Editing a minibinder against a GYF domain-containing protein

The target, a GYF domain-containing protein from Alphaproteobacteria: MSVDAGQVRTWFVKVDGRVYGPYTSPQMRGYVSEGRVADYTLVSVERDGAWKPAADVEILASWIEDSRKVSQAAAETGDPANLLVITEVRSGVGEAVASVLKRYGETVDIVPGVWLVRARTTASALRNDLSHLLDREDRLFVVDASRDRSAWFNFATEADAKVRGLWGGNEAG

The starting design, a 70-residue minibinder: SEDEDEEADRAFLEALLTVFRATRSDSTRNDLARVILAIAERRGLSGRGEYREVARLRREIIDSWFQPVS

Computed backbone of the complex, before any changes:
């Protein structure tokens, strides 16, 4: 059994300059598994202590990684998810992005820089693979839209028809 | 050029705002808001109504996630 930082009984979270807490370690682990505390979330063991991202706190980073691994394993064995990939790239790497997406599953070009892919993976894993293709000035956002049935509104008229056909199938008809 | 950079930022923001309005996931909405607001601040747009609304909705999510235990 470890007697490290994981033995701390109280945690605080800071968001937009506001401090929340105290929380117990079981509460924090729950917040990590629910996605409320993420790698970038500022945390401290003291109300007025040094704030640092959860990823820089060993036990929290461990819980974050455990949660990611569990989610990825479930995604690989479950039904495919509809993943929306939104990019703004200045490096001309759109073709490389599309190639990566096609390795995951059926991929639809919506508009330049935006794809819909149906795959057995998580947004986190897909973001990680795509990030290897991007420079610091490139932008990427990945959305797992498996629970959203009409997430698309008004991107472009022709793209909207493609999204409905791939995304909702029976409901779009 | 600076005009092309502004146009690229605007197009990216519009795409993110579209998804922000459509998603039902608070975690996704929070992550979108973080990106939207960071870009808006860099461009001096934070005072515009749509970005103020994004900030307000994000605040509501955060306050619901981290309510104090009495």
């Amino acid at each position: 059994m470890s007697v490290d930082a994981g033995q701390v009984r109280t945690w605080f979270v800071k968001v937009d300059g506001r401090v929340y807490g105290p929380y117990t370690s079981p509460q924090m682990r729950g917040y990590v598994s629910e996605g409320r505390v993420a790698d970038y979330t500022l945390v401290s063991v003291e109300r007025d202590g040094a704030w640092k991202p959860a990823a820089d706190v060993e036990i929290l980073a461990s819980w974050i990684e455990d949660s990611r691994k569990v989610s990825q394993a479930a995604a690989e064995t479950g039904d495919p998810a509809n993943l929306l990939v939104i990019t703004e790239v200045r490096s001309g790497v759109g073709e490389a992005v599309a190639s990566v997406l096609k390795r995951y599953g059926e991929t639809v070009d919506i508009v330049p820089g935006v794809w819909l892919v149906r795959a057995r993976t998580t947004a986190s894993a897909l973001r990680n693979d795509l990030s290897h293709l991007l420079d610091r000035e490139d932008r990427l956002f990945v959305v797992d839209a498996s629970r959203d049935r009409s997430a698309w509104f008004n991107f472009a008229t022709e793209a909207d028809a493609k999204v409905r056909g791939l995304w909702g199938g029976n409901e779009a008809g | 050029s600076e005009d092309e950079d502004e146009e690229a930022d605007r197009a990216f923001l519009e795409a993110l705002l579209t998804v922000f309005r459509a998603t039902r996931s608070d975690s996704t909405r929070n992550d979108l808001a973080r990106v939207i607001l960071a870009i808006a601040e860099r461009r001096g747009l934070s005072g515009r109504g749509e970005y103020r609304e994004v900030a307000r909705l994000r605040r509501e999510i955060i306050d619901s996630w981290f309510q104090p235990v009495s």

The site has two main regions. Binder helices 1 and 2 cover target strands carrying the hydrophobic I86, F141 and V143, alongside the charged E88 and R139. Binder helix 3 and the loop after it meet the target's Y20, Y23, Y31 and R36, with target D16 and R18 nearby.

All structures and outcomes here are computed, with each edit's effect inferred from a predicted interface and not measured. Each mutant is made from the working design, the best so far, and replaces it only if predicted binding improves.

1. What does R59Y/F66D do in helix 3 and the following loop? Result: predicted binding is greatly reduced, and the starting design stays. Binder R59 starts in a salt bridge with target D16, while binder F66 nestles among the target's V13, Y20, Y23, Y31, R36 and V37. The mutant cannot be placed reliably on the target, so its contacts are unknown. Putting a carboxylate in that largely hydrophobic pocket is a likely cause, although R59Y may contribute.

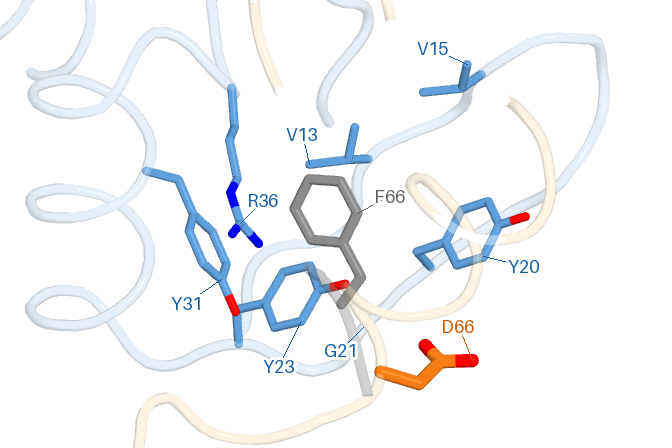
F66D near target Y20, Y23, Y31 and R36, with the old side chain gray, the new one orange and target residues blue. Here and below, any dashes link polar atoms that lie close in one sampled model; only those that persist from model to model count as bonds in the text.

2. How does R42E, a charge reversal in helix 2, fare? Result: predicted binding is improved, and the edit joins the working design. The old arginine sits close to target R139, positive against positive, whereas the glutamate forms a salt bridge with it. Binder I39 also comes to rest against R139. Turning repulsion into attraction probably explains the gain, even though binder R43 now brings its own positive charge near that arginine.

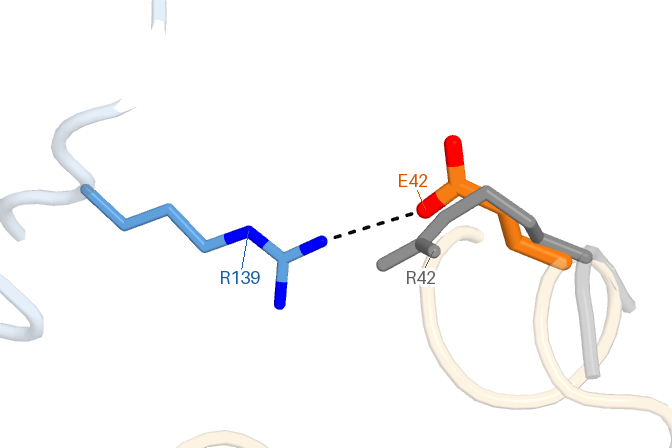
R42E beside target R139.

3. What follows from R58E/R59V in helix 3? Result: predicted binding is weaker, so neither edit is kept. Binder R58 has a salt bridge with target D16, and glutamate replaces it with a pairing of negative charges. At binder position 59, valine removes a like charge near target R18 but only grazes that residue, which the arginine lies against. The new repulsion, the lost packing or both could be responsible.

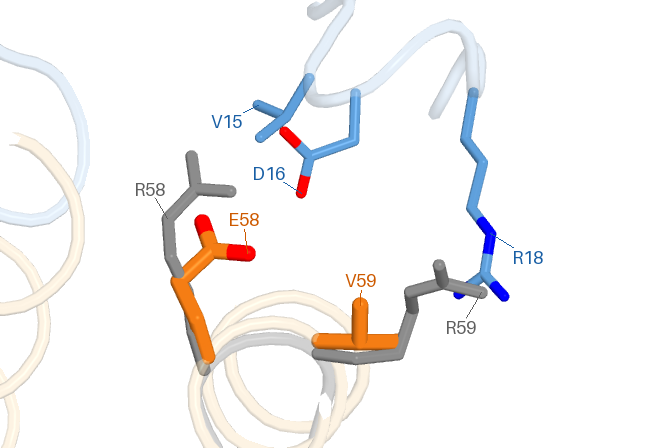
R58E/R59V with target V15, D16 and R18.

4. What about T18I/S25K, in helix 1 and the next loop? Result: predicted binding is essentially unchanged, and the working design stands. Binder T18 lies against target F153 and F155, and isoleucine meets N154 and F155 instead. Binder S25 has a backbone hydrogen bond to target D148, which the lysine merely brushes. These contacts may matter little, or small gains and losses may cancel.

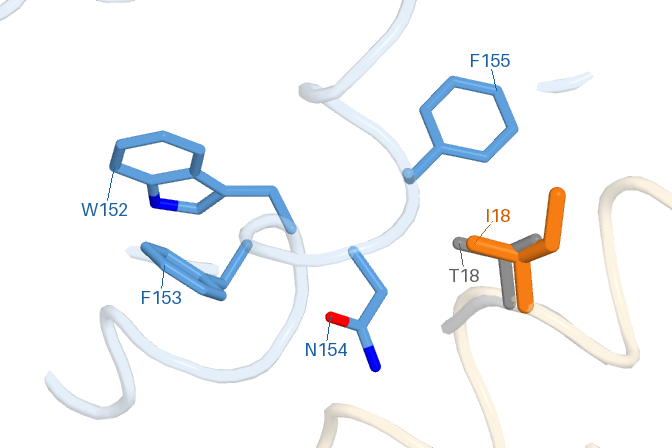
T18I with target W152, F153, N154 and F155.

5. How does R34H in helix 2 compare? Result: predicted binding stays about the same, and the edit is not adopted. Both arginine and histidine rest against target Y40. Each offers a flat group that can lie along an aromatic ring, so this contact seems not to need arginine's length or full positive charge.

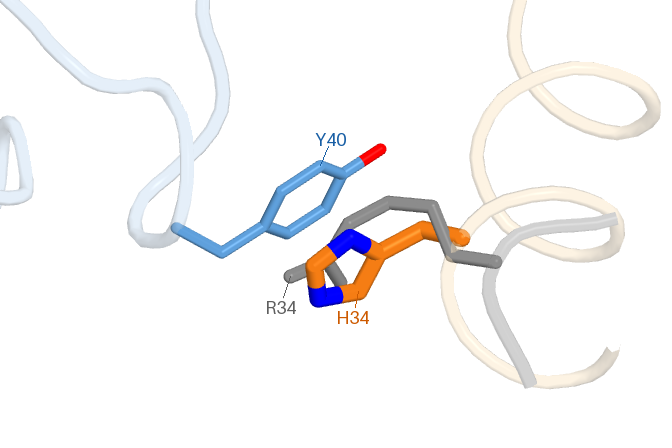
R34H beside target Y40.

6. What happens with I62V/W65L in helix 3? Result: predicted binding is reduced, and both edits are dropped. Valine keeps the isoleucine's contacts with target V15 and Y20. Leucine likewise keeps the tryptophan's packing and backbone hydrogen bond with target R36. Elsewhere, binder V19 gains contact with target I86, and binder T23 loses its hydrogen bond to target D148. Both new side chains are smaller and may bury less surface, but this mutant cannot separate their effects.

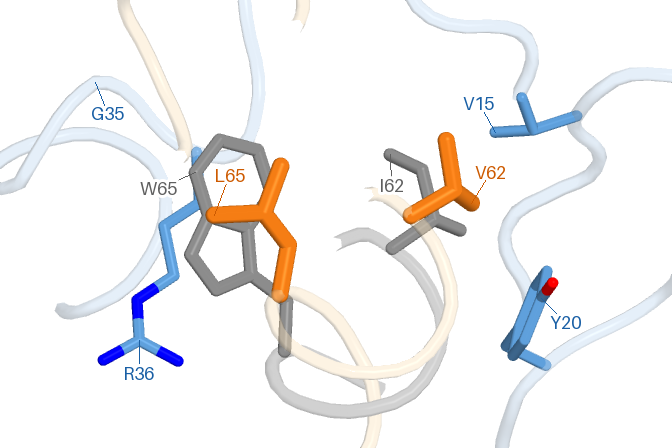
I62V/W65L with target V15, Y20, G35 and R36.

7. What does W65L do alone? Result: predicted binding is much weaker, and the working design keeps W65. The contacts with target R36 persist, but the neighboring binder F66 leaves target Y23 and Y31 and touches V15. The hydrogen bond from binder T23 to target D148 also goes. The large indole ring may help seat F66 in its pocket. Why the loss is milder alongside I62V is unclear.

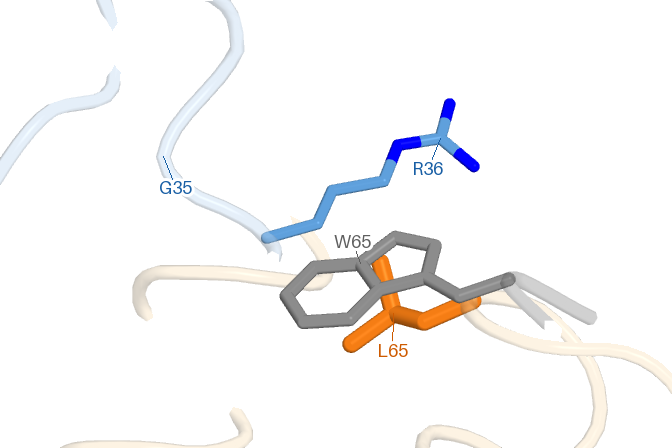
W65L with target G35 and R36.

8. What comes of A15K/T28V, in helices 1 and 2? Result: predicted binding is stronger, and both edits are carried forward. Where alanine touches target F155, lysine forms a salt bridge with target E88, hydrogen bonds to the backbone of target T87 and P112, and lies along target V114. Lysine suits such a spot because its hydrocarbon stem can pack while its charged tip reaches oxygen atoms. Binder V28 meets target V143 and A145, where threonine only skims V143. Nearby contacts also rearrange, and either edit could supply the gain.

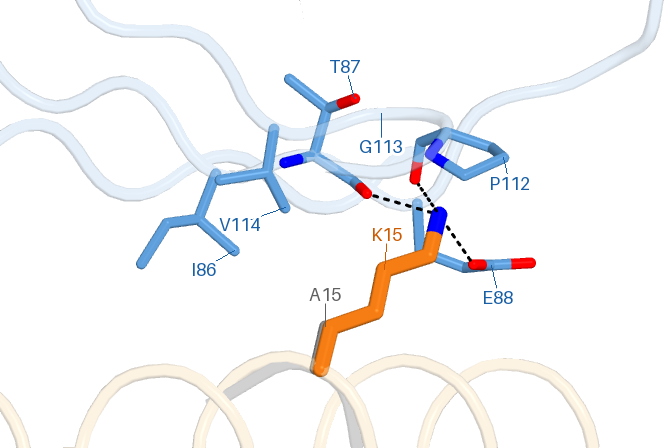
A15K with target T87, E88, P112 and V114, the old binder laid onto the new pose.

9. How does W65L behave with K15 and V28 in the binder? Result: predicted binding is reduced, so tryptophan stays. Leucine retains the packing and backbone hydrogen bond with target R36, but the binder shifts on the target. The local contacts do not explain the loss, though the shift fits a role for tryptophan's bulk in positioning the binder.

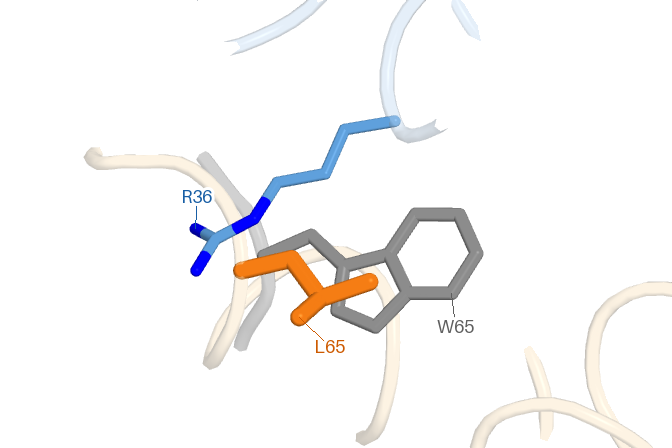
W65L beside target R36.

10. What is the effect of F12D/R34K, in helices 1 and 2? Result: predicted binding is sharply reduced, and the pair is discarded. Binder F12 lies across the target's I86, T87, E88, R139 and L140. Aspartate keeps contact with E88 and forms a salt bridge with R139, but gives up the rest. The pose moves, and binder D9 loses its own bridge to target R139. Binder K34 still rests against target Y40, as arginine and histidine do, so the missing phenyl ring is the likelier cause.

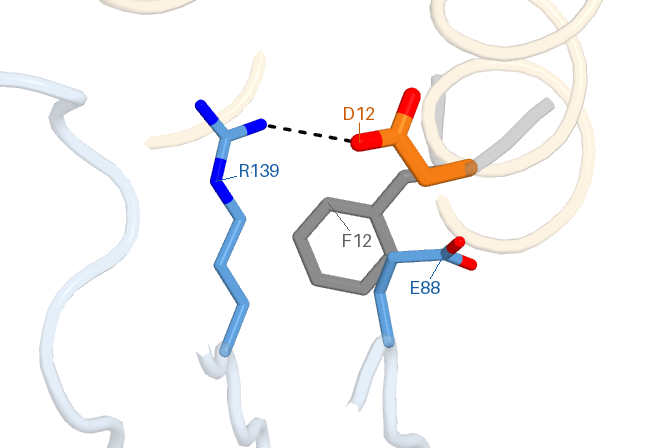
F12D with target E88 and R139, the old binder laid onto the new pose.

11. Where does V28T/R58K, in helices 2 and 3, lead? Result: predicted binding is about unchanged, and the working design remains as it is. Threonine holds on to target V143 but not A145, and lysine preserves the salt bridge to target D16. Undoing T28V at little apparent cost suggests that A15K supplies most of the gain in mutant 8.

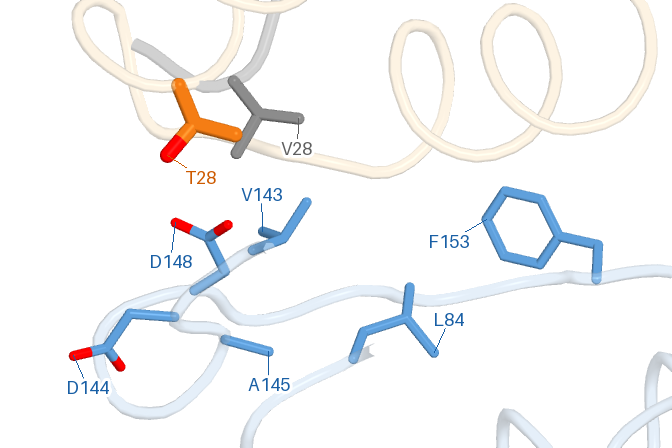
V28T with target L84, V143, A145 and D148.

12. What does R34H/R59Q bring to helices 2 and 3? Result: predicted binding is improved, and both edits enter the working design. Histidine keeps the contact with target Y40. Glutamine lies against target R18 without arginine's like charge and adds a hydrogen bond to target Y20. Binder N30 and D31 gain hydrogen bonds to target Y40, and binder Q67 pairs backbones with target G21. Meanwhile, binder R58 loses its bridge to target D16, and binder F66 its backbone hydrogen bond to target Y23. Since R34H alone is neutral in an earlier design, R59Q probably drives the gain.

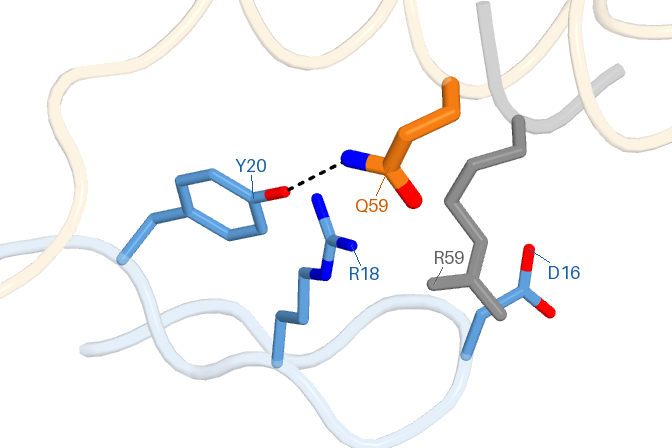
R59Q with target D16, R18 and Y20.

13. How does K15A/R58L, in helices 1 and 3, turn out? Result: predicted binding is far weaker, and neither edit is retained. Alanine makes only glancing contact with target I86, giving up the lysine's salt bridge to target E88, its hydrogen bonds to the target backbone and its packing against target V114. Binder R58 is only loosely engaged in the working design, and leucine finds no lasting contact. That points to K15A as the main cost, without isolating it.

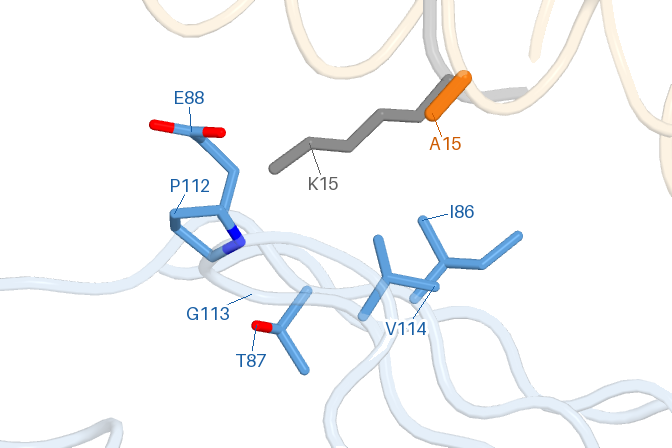
K15A with target I86, T87, E88, P112 and V114.

14. What does W65L do now that the binder carries H34 and Q59? Result: predicted binding is greatly reduced, and W65 remains. Once more, leucine keeps the contacts with target R36. The losses appear in helix 2, where binder N30 lets go of target Y40, and binder I39 and E42 part from target R139. That arginine gains a backbone hydrogen bond with binder D5 but also has binder R43 nearby. The tryptophan may therefore influence how the whole binder sits.

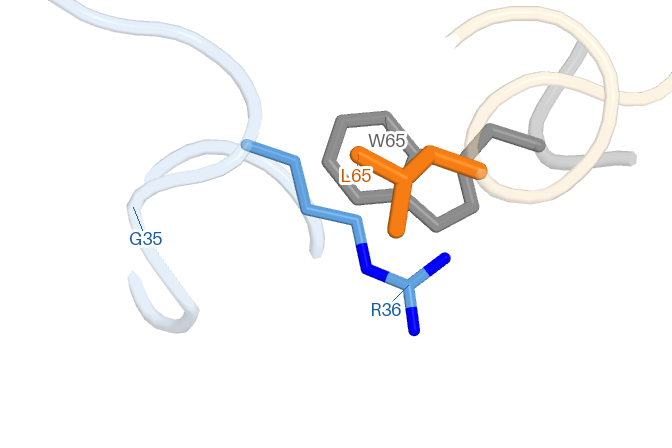
W65L near target G35 and R36.

15. What about E41R/Q67G, in helix 2 and the C-terminal loop? Result: predicted binding is much the same, and the edits are left out. Neither residue at binder position 41 engages the target consistently. Glycine gives up binder Q67's backbone hydrogen bonds with target G21 and Y23, and just brushes target Y20. Binder P68 and V69 lose contacts too, while binder F66 gains a backbone hydrogen bond to target Y23. The tail beyond F66 may contribute less than its contacts suggest.

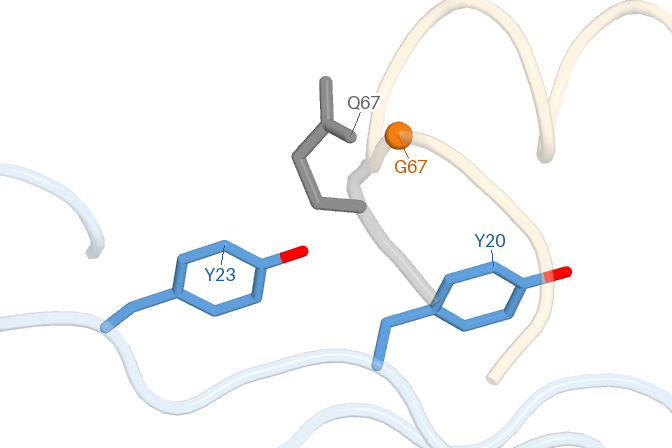
Q67G with target Y20 and Y23.

The best design overall is mutant 12, which carries A15K/T28V/R34H/R42E/R59Q. Its predicted binding is far stronger than the starting design's, and its interface is modelled with confidence.

Its sequence: SEDEDEEADRAFLEKLLTVFRATRSDSVRNDLAHVILAIAEERGLSGRGEYREVARLRQEIIDSWFQPVS

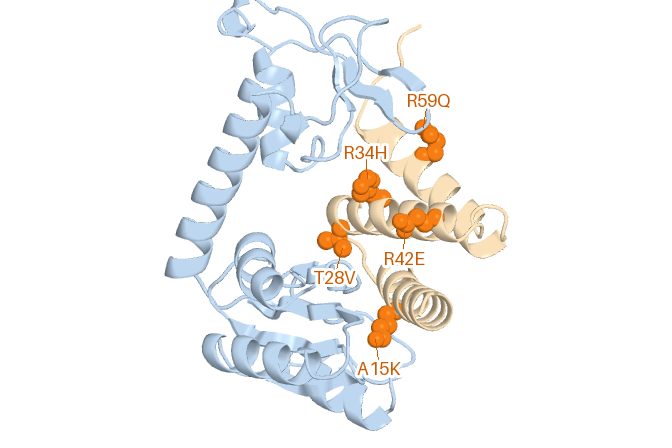
The final complex, with the target pale blue, the binder pale orange and side chains that differ from the start as orange spheres.

So what does this target want from a binder? The predictions favor large aromatic side chains in both regions: binder F12 against the strands around target I86, binder W65 against target R36, and binder F66 among the target's tyrosines. The evidence is most direct for W65, because the other two are edited only in pairs. Binder L16, V19, L32 and V35 add hydrophobic cover, though no mutant tests them.

Around that packing, the predictions favor side chains matched to the target's charges: lysine at binder position 15 for target E88 and the nearby backbone, glutamate at 42 for target R139, and neutral glutamine at 59 beside target R18 and Y20. Binder position 28 appears to accept threonine or valine, and 34 arginine or histidine. The predictions argue against aspartate in place of either interface phenylalanine, leucine in place of the tryptophan, and like charges facing the target, such as arginine at binder position 42 and possibly glutamate at 58.